User: What chemical problem does this site on Cas2, the CRISPR-associated endoribonuclease from Parasutterella, pose for a nanobody?

Target sequence: MYTHFLICYDIPNTPKRTKFAEMLKDLGLVALQKSVFYGALTATERHALDFSSRKLLGAEDKCLCIPCVLKPEEFKKSIGYEDFEYSEPDSYGFI

Starting nanobody: QWQLVESGGGLVQAGGSLRLSCTASGFIFSTALMAWYRQTAGNEREWVAFITSSEIIIYAKSVKGRFTISRDNAKNTVYLQMNSLKPEDTAVYYCATNERGRIRAKMDHWGQGTPVTVSS

Computed backbone of the complex, before any changes:
Amino acid sequence: MYTHFLICYDIPNTPKRTKFAEMLKDLGLVALQKSVFYGALTATERHALDFSSRKLLGAEDKCLCIPCVLKPEEFKKSIGYEDFEYSEPDSYGFI
Amino acid sequence: QWQLVESGGGLVQAGGSLRLSCTASGFIFSTALMAWYRQTAGNEREWVAFITSSEIIIYAKSVKGRFTISRDNAKNTVYLQMNSLKPEDTAVYYCATNERGRIRAKMDHWGQGTPVTVSS
């Protein structure tokens, strides 16, 4: 079971911010813009993100992780997203 | 030529512990996703744990809380610490990798496997 999330963050330290973005990409999330990611996570993946985020992020950092489904027809009305395409990742444990 | 070599398998009593190791060569280890799978007789391989280069870690439900995956990029090695072992954990354990570095992607390379037997 997947839940879609919009993830927005403000991480002032550049090496930390780069590592956090890599974590999101490793989970199959896609960058919509700078410091804004979107995609589907299972409950296990969501918990893994939380666990790793607590290890990396400190008191100066902020991260919103909001359940959110982007409907393509409505999203494409946004400036700069007229040709937006999103595909779900492969099956979990794909061989 | 890539290579994945598992070690550390063997026979152990239920409740015991084993530590598996997998040493890699022939690809860029530090950016790869590393994984452990296992296979019982007559069944397909099943995933056990994944670890990404950014240290996102995912466990199969059946092993969460008992197994710990870790990696040492300096030694090109991934580990699986297996505690509180049960007879159901008896399998051949395989190291696997994908060079794309992300979960939910096809594994590119597989080791030969290391057998683990857990007796009652």
């Amino acid at each position: 079971m997947y839940t879609h999330f919009l993830i927005c963050y403000d991480i002032p330290n550049t090496p930390k911010r780069t590592k956090f973005a890599e974590m999101l990409k490793d989970l199959g999330l896609v960058a919509l813009q700078k410091s804004v990611f979107y995609g589907a996570l299972t409950a296990t993946e969501r918990h893994a993100l939380d666990f790793s985020s607590r290890k990396l992020l400190g008191a100066e950092d902020k991260c919103l992780c909001i359940p959110c489904v982007l409907k393509p027809e409505e999203f494409k009305k946004s400036i700069g997203y007229e040709d937006f395409e999103y595909s779900e990742p492969d099956s979990y444990g794909f061989i | 030529q890539w290579q994945l070599v598992e070690s550390g398998g063997g026979l152990v009593q239920a409740g015991g512990s084993l530590r598996l190791s997998c040493t890699a060569s022939g690809f860029i280890f530090s950016t790869a996703l590393m994984a452990w799978y296992r296979q019982t007789a007559g069944n397909e391989r099943e995933w056990v744990a994944f670890i990404t280069s950014s240290e996102i870690i995912i466990y199969a439900k059946s092993v969460k809380g008992r197994f710990t995956i870790s990696r040492d990029n300096a030694k090109n090695t991934v580990y699986l610490q297996m505690n509180s072992l049960k007879p159901e954990d008896t399998a051949v354990y395989y190291c696997a990798t994908n060079e794309r570095g992300r979960i939910r992607a096809k594994m590119d390379h597989w080791g030969q496997g290391t057998p683990v037997t857990v007796s009652s």

Advisor: The site mixes charged and hydrophobic side chains across helices and a C-terminal loop, so a binder must cover greasy patches while satisfying the polar groups beside them. Every structure and binding effect here is computed by a predictive model, not measured.

Numbering runs sequentially along each chain, without an antibody scheme. Initially, the binder's CDR2 lies against the helices around target Asp26, while CDR3 and the framework reach the target's tail, Pro89 through Ile95.

User: What happens with binder Arg104 to Ser, in CDR3?

Advisor: Predicted binding is improved, and this becomes the best design so far. The arginine forms a salt bridge with target Glu45, hydrogen-bonds to Tyr2 and the backbones of Leu27 and Ala40, and lies against the tail. Serine holds no steady contact here, but binder Glu46 now meets target Phe94. Accommodating the long arginine may cost more than its contacts repay.

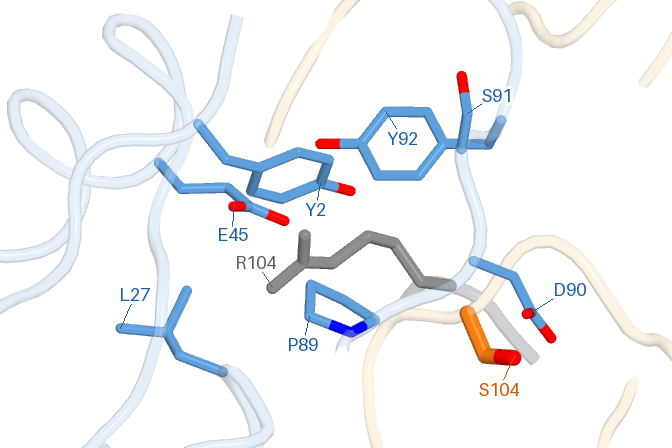
Arg104 to Ser, with the old side chain gray, the new one orange, and target residues including Tyr2, Glu45 and Asp90 blue. Throughout, dashed lines are the polar contacts of just the one model drawn; the text counts only contacts that most of the models share.

User: With Ser104 kept, what about Ile56 to Leu in CDR2?

Advisor: That replacement reduces predicted binding. Isoleucine touches target Met23 and Leu27, whereas leucine reaches only Leu27. The pose shifts: binder Glu55 gains a salt bridge to target Lys19, but binder Trp47 and Phe50 lose target Tyr92. Moving the side chain's branch point seems to disturb packing well beyond this position.

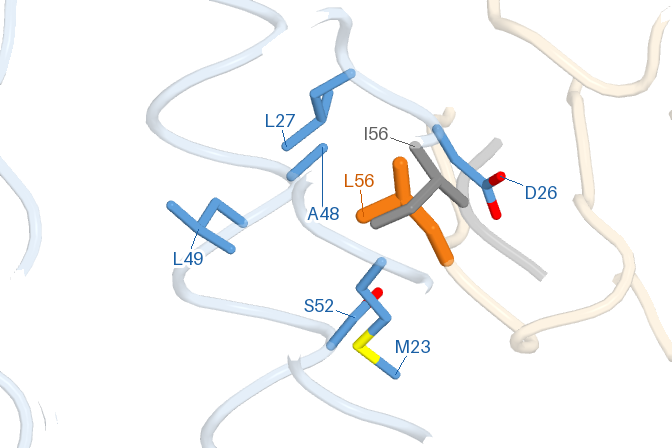
Ile56 to Leu, near target Met23, Leu27 and Ala48.

User: And Ile56 to Met?

Advisor: Predicted binding is greatly reduced, and the binder has no reliable placement. Since both alternatives are hydrophobic, the patch at target Met23 and Leu27 probably prefers isoleucine's particular shape.

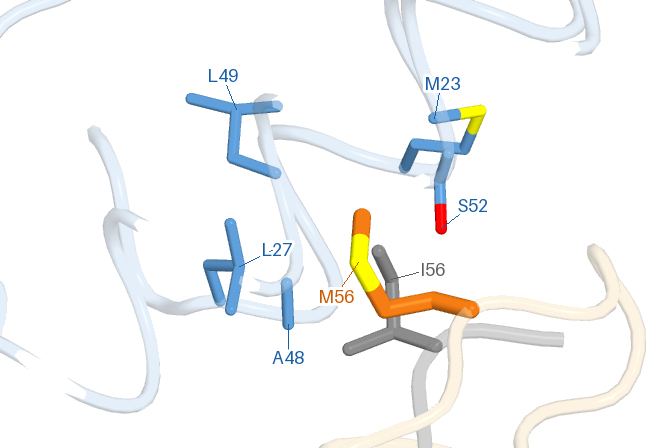
Ile56 to Met, with target Met23, Leu27 and Leu49.

User: How does Ala105 to Arg in CDR3 fare?

Advisor: It reduces predicted binding. Alanine rests against target Asp90 and Tyr92. Arginine makes a salt bridge to Asp90 but gives up Tyr92, as does binder Ile58. The charge pair apparently fails to compensate for lost packing around the ring.

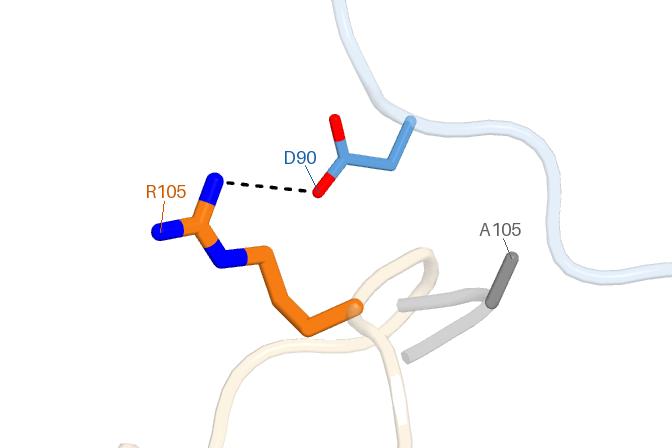
Ala105 to Arg beside target Asp90, with the old binder laid onto the new pose.

User: What about Ala105 to Gly?

Advisor: Predicted binding is greatly improved, so Gly105 joins Ser104 in the best design so far. In place of alanine's packing, glycine only grazes target Asp90, Ser91, Tyr92 and Ile95. These contacts do not explain the gain. Perhaps removing the methyl group frees space or lets CDR3 bend more favorably.

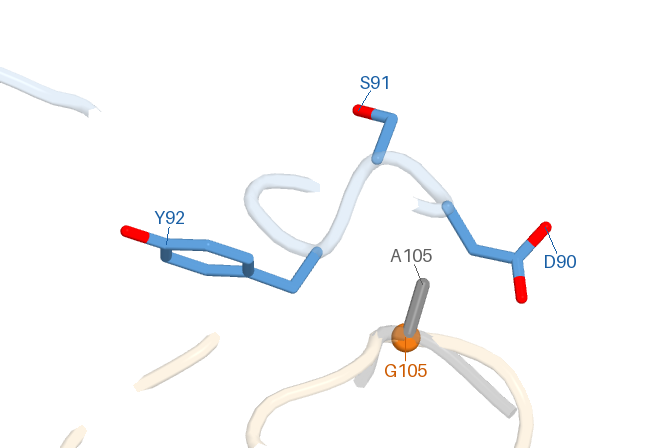
Ala105 to Gly, alongside target Asp90, Ser91 and Tyr92.

User: From that design, what does Ser54 to Val do in CDR2?

Advisor: It sharply reduces predicted binding. Serine sits against target Glu22 and Met23 and hydrogen-bonds to Asp26 through both backbone and hydroxyl. Valine yields no dependable pose, plausibly because it puts nonpolar bulk where the carboxylate needs a donor.

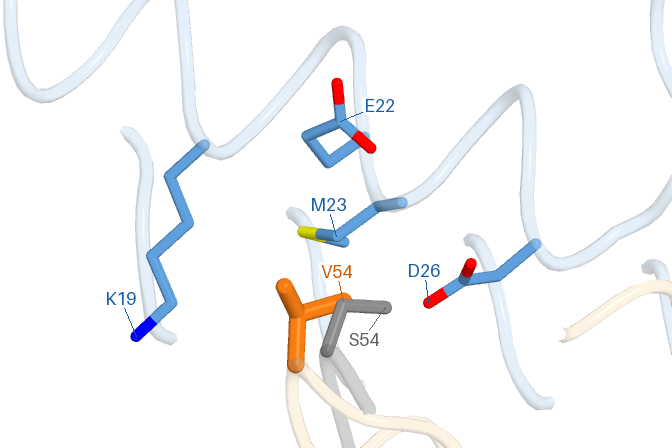
Ser54 to Val, near target Glu22, Met23 and Asp26.

User: How does Gly105 to Glu compare?

Advisor: Predicted binding is much reduced. Glutamate finds no lasting partner, and two backbone hydrogen bonds present in the best design so far disappear: binder Arg45 to target Ile95, and binder Trp47 to target Gly93. Binder Glu46 also loses target Phe94. A side chain here may dislodge the tail from the framework.

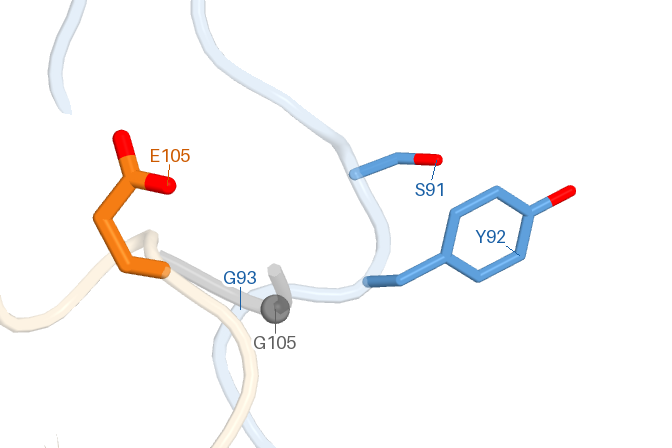
Gly105 to Glu, with target Ser91, Tyr92 and Gly93.

User: And Gly105 to Pro?

Advisor: This design also shows greatly reduced predicted binding. Proline presses against target Asp90, Ser91 and Tyr92, which glycine merely brushes, yet binder Arg45 loses its packing against target Ile95 and binder Trp47 its backbone bond to target Gly93. Taken together, the replacements at 105 suggest that room or flexibility matters more than local contact.

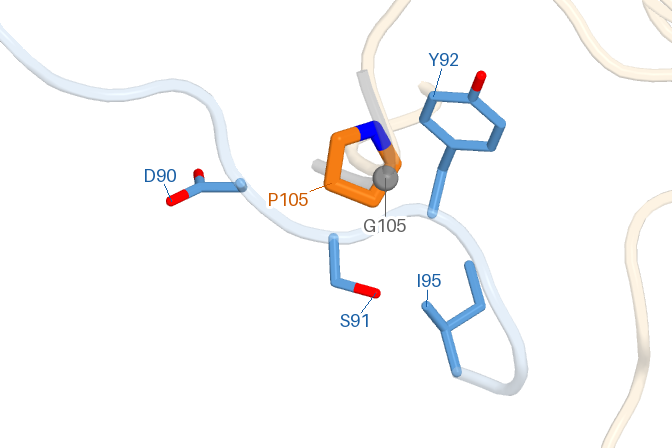
Gly105 to Pro, beside target Asp90, Ser91, Tyr92 and Ile95.

User: What follows from Thr52 to His in CDR2?

Advisor: A large reduction in predicted binding. Threonine touches and hydrogen-bonds to target Asp26, while the histidine design cannot be placed with confidence. Histidine can donate a hydrogen bond too, but its larger ring probably cannot match the short hydroxyl's geometry.

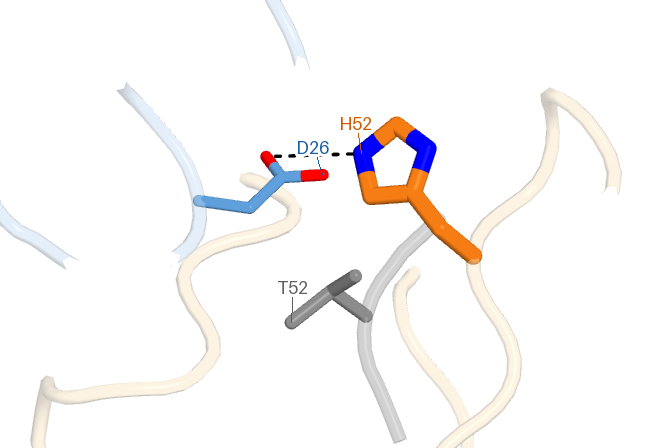
Thr52 to His, next to target Asp26.

User: What about Ile58 to Leu, also in CDR2?

Advisor: Predicted binding is strongly reduced. Isoleucine spans target Thr44, Glu45 and Tyr92, linking a helix to the tail. With leucine, no trustworthy arrangement emerges. The two residues are isomers, so shape is the likely issue.

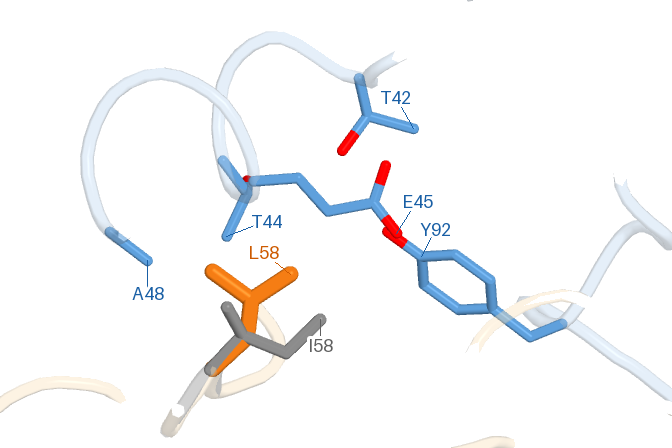
Ile58 to Leu near target Thr44, Glu45 and Tyr92, with the variant laid onto the earlier design's pose.

User: How does Ile103 to Leu in CDR3 turn out?

Advisor: It reduces predicted binding substantially. Both residues make a backbone hydrogen bond with target Asp26, but leucine leans on target Leu27 and Glu45 instead of Tyr92. Binder Ile58 loses that tyrosine too, suggesting that the new contacts are a poor trade for enclosing its ring.

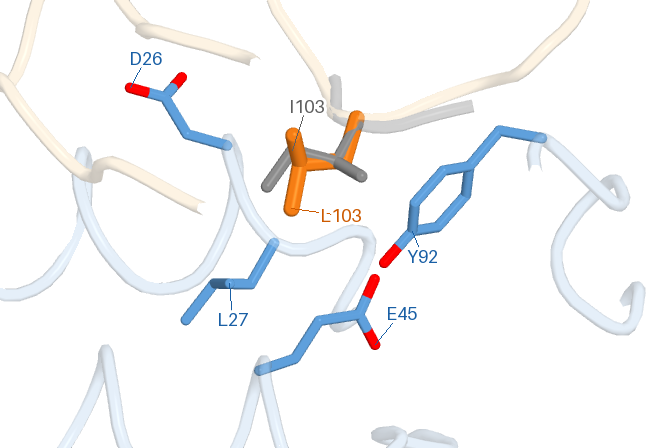
Ile103 to Leu, among target Asp26, Leu27, Glu45 and Tyr92.

User: And Ile58 to Val?

Advisor: Predicted binding is greatly reduced, leaving the pose uncertain. Valine keeps isoleucine's branching next to the backbone but is one carbon shorter. Considering leucine as well, spanning target Thr44, Glu45 and Tyr92 seems to require both that branching and that reach.

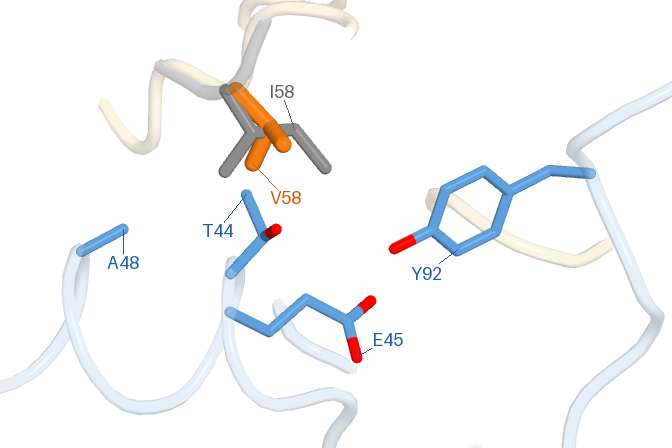
Ile58 to Val near target Thr44, Glu45 and Tyr92, with the variant overlaid on the earlier design's pose.

User: What does Ile103 to Tyr do?

Advisor: It brings a steep reduction in predicted binding. No reliable pose remains to show what becomes of the contacts with target Asp26 and Tyr92. The aromatic ring may be too bulky for a space where even leucine sits differently.

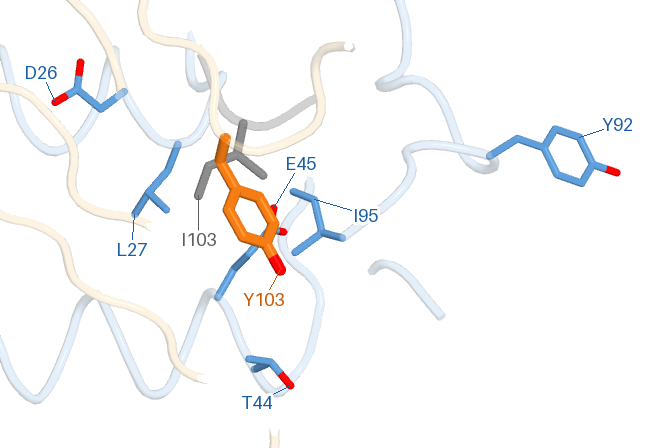
Ile103 to Tyr, with target Asp26, Leu27, Glu45 and Tyr92.

User: How about Gly101 to Arg in CDR3?

Advisor: Predicted binding is heavily reduced. Glycine only skims target Asp26, and although arginine could in principle pair with that acid, the design has no convincing placement. The loop may need glycine's small size or backbone freedom, but the contacts cannot settle this.

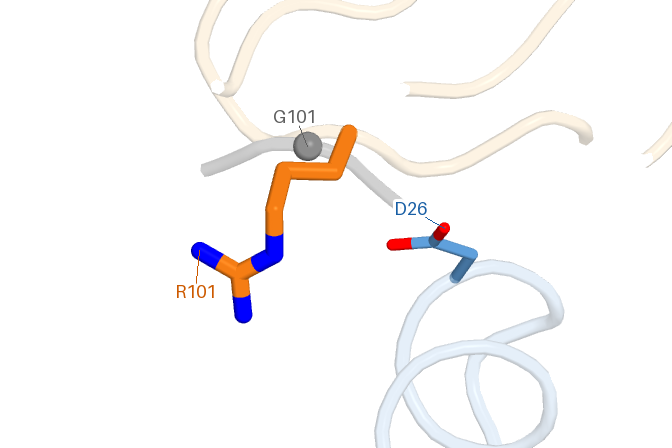
Gly101 to Arg, beside target Asp26.

User: What is the result of Ser54 to Asp?

Advisor: The replacement greatly reduces predicted binding and leaves no dependable pose. It swaps a hydroxyl bonded to target Asp26 for a carboxylate that Asp26 and Glu22 would probably repel. Like valine, charged aspartate offers no side-chain donor, which may be their shared problem.

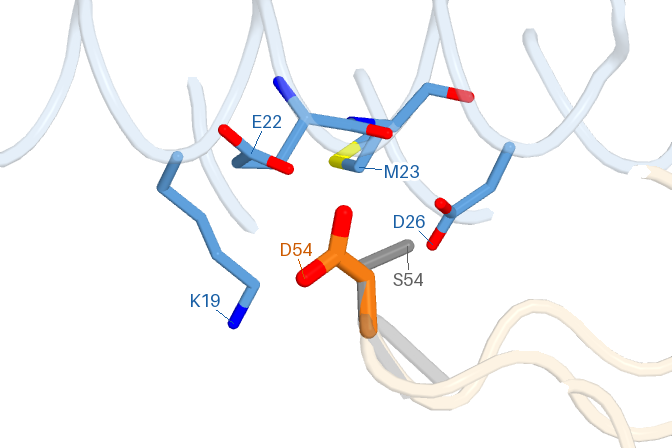
Ser54 to Asp near target Lys19, Glu22 and Asp26, with the variant laid onto the earlier design's pose.

User: What happens with Ser104 to Arg, now that Gly105 is present?

Advisor: Predicted binding is sharply reduced. In the best design so far, serine hydrogen-bonds to target Asp90. Arginine recovers its salt bridge with target Glu45 and touches Tyr2, Pro89, Asp90 and Tyr92. However, the framework loses its backbone bonds to target Gly93 and Ile95, and binder Glu46 loses target Phe94. That hold on the tail appears to be worth more.

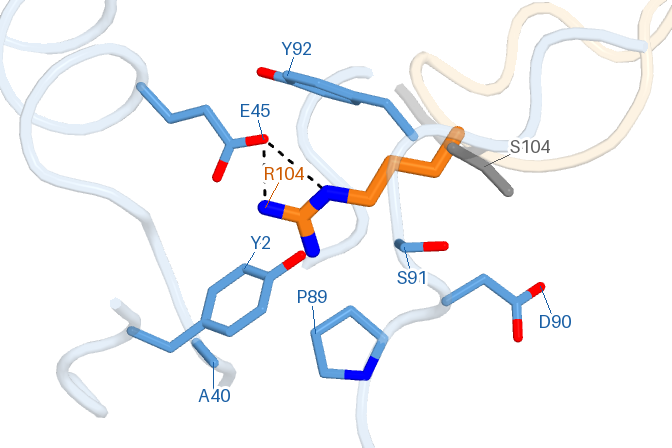
Ser104 to Arg, among target Tyr2, Glu45, Pro89, Asp90 and Tyr92.

User: And Ser104 to Lys?

Advisor: Lysine, too, greatly reduces predicted binding. It exchanges serine's bond to target Asp90 for a salt bridge with Glu45 and hydrogen bonds to the backbones of Leu27 and Ala40. Meanwhile, binder Arg45 and Glu46 lose target Ile95 and Phe94, respectively. Both long, positive side chains seem to gain local contacts at the expense of the tail's tip.

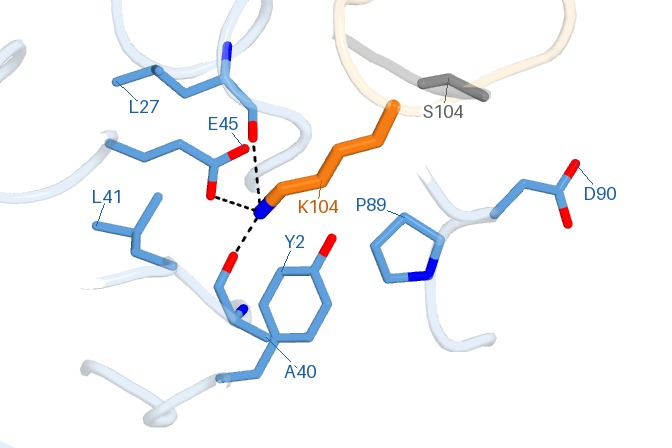
Ser104 to Lys, with target Tyr2, Leu27, Ala40, Glu45 and Asp90.

User: Which design is best overall?

Advisor: The one carrying Arg104 to Ser and Ala105 to Gly. Its predicted binding is greatly improved over the start, although confidence in the modelled interface is moderate.

Its sequence: QWQLVESGGGLVQAGGSLRLSCTASGFIFSTALMAWYRQTAGNEREWVAFITSSEIIIYAKSVKGRFTISRDNAKNTVYLQMNSLKPEDTAVYYCATNERGRISGKMDHWGQGTPVTVSS

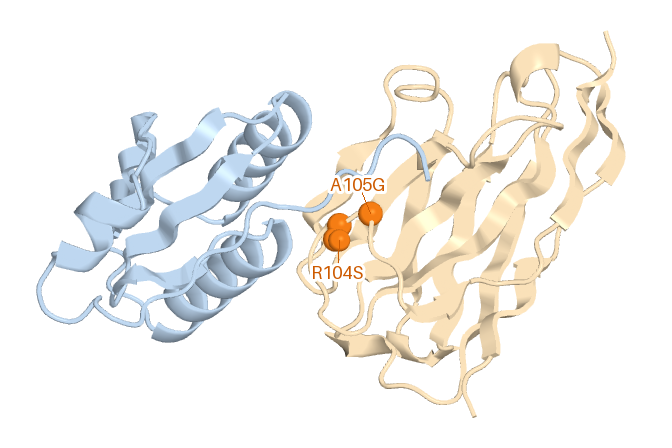
The whole final complex, with the target pale blue, the binder pale orange, and the side chains that differ from the start as orange spheres.

User: What does this target want from a binder?

Advisor: The predictions favor small hydroxyl donors, binder Thr52 and Ser54, around target Asp26, supported by the backbone of binder Ile103. They favor isoleucine at binder position 56 against target Met23 and Leu27, and at binder positions 58 and 103 against target Tyr92, which binder Trp47 and Phe50 also cover. The framework holds the target's tail, with backbone bonds from binder Arg45 and Trp47 and packing from binder Tyr37, Glu44, Glu46 and Trp110.

In CDR3, the predictions favor small residues: Gly101, Ser104 and Gly105. They argue against long positive side chains at those positions, even when a salt bridge forms, and against glutamate or proline at 105. They also disfavor losing the CDR2 hydroxyls or treating other hydrophobic residues as interchangeable with the interface isoleucines.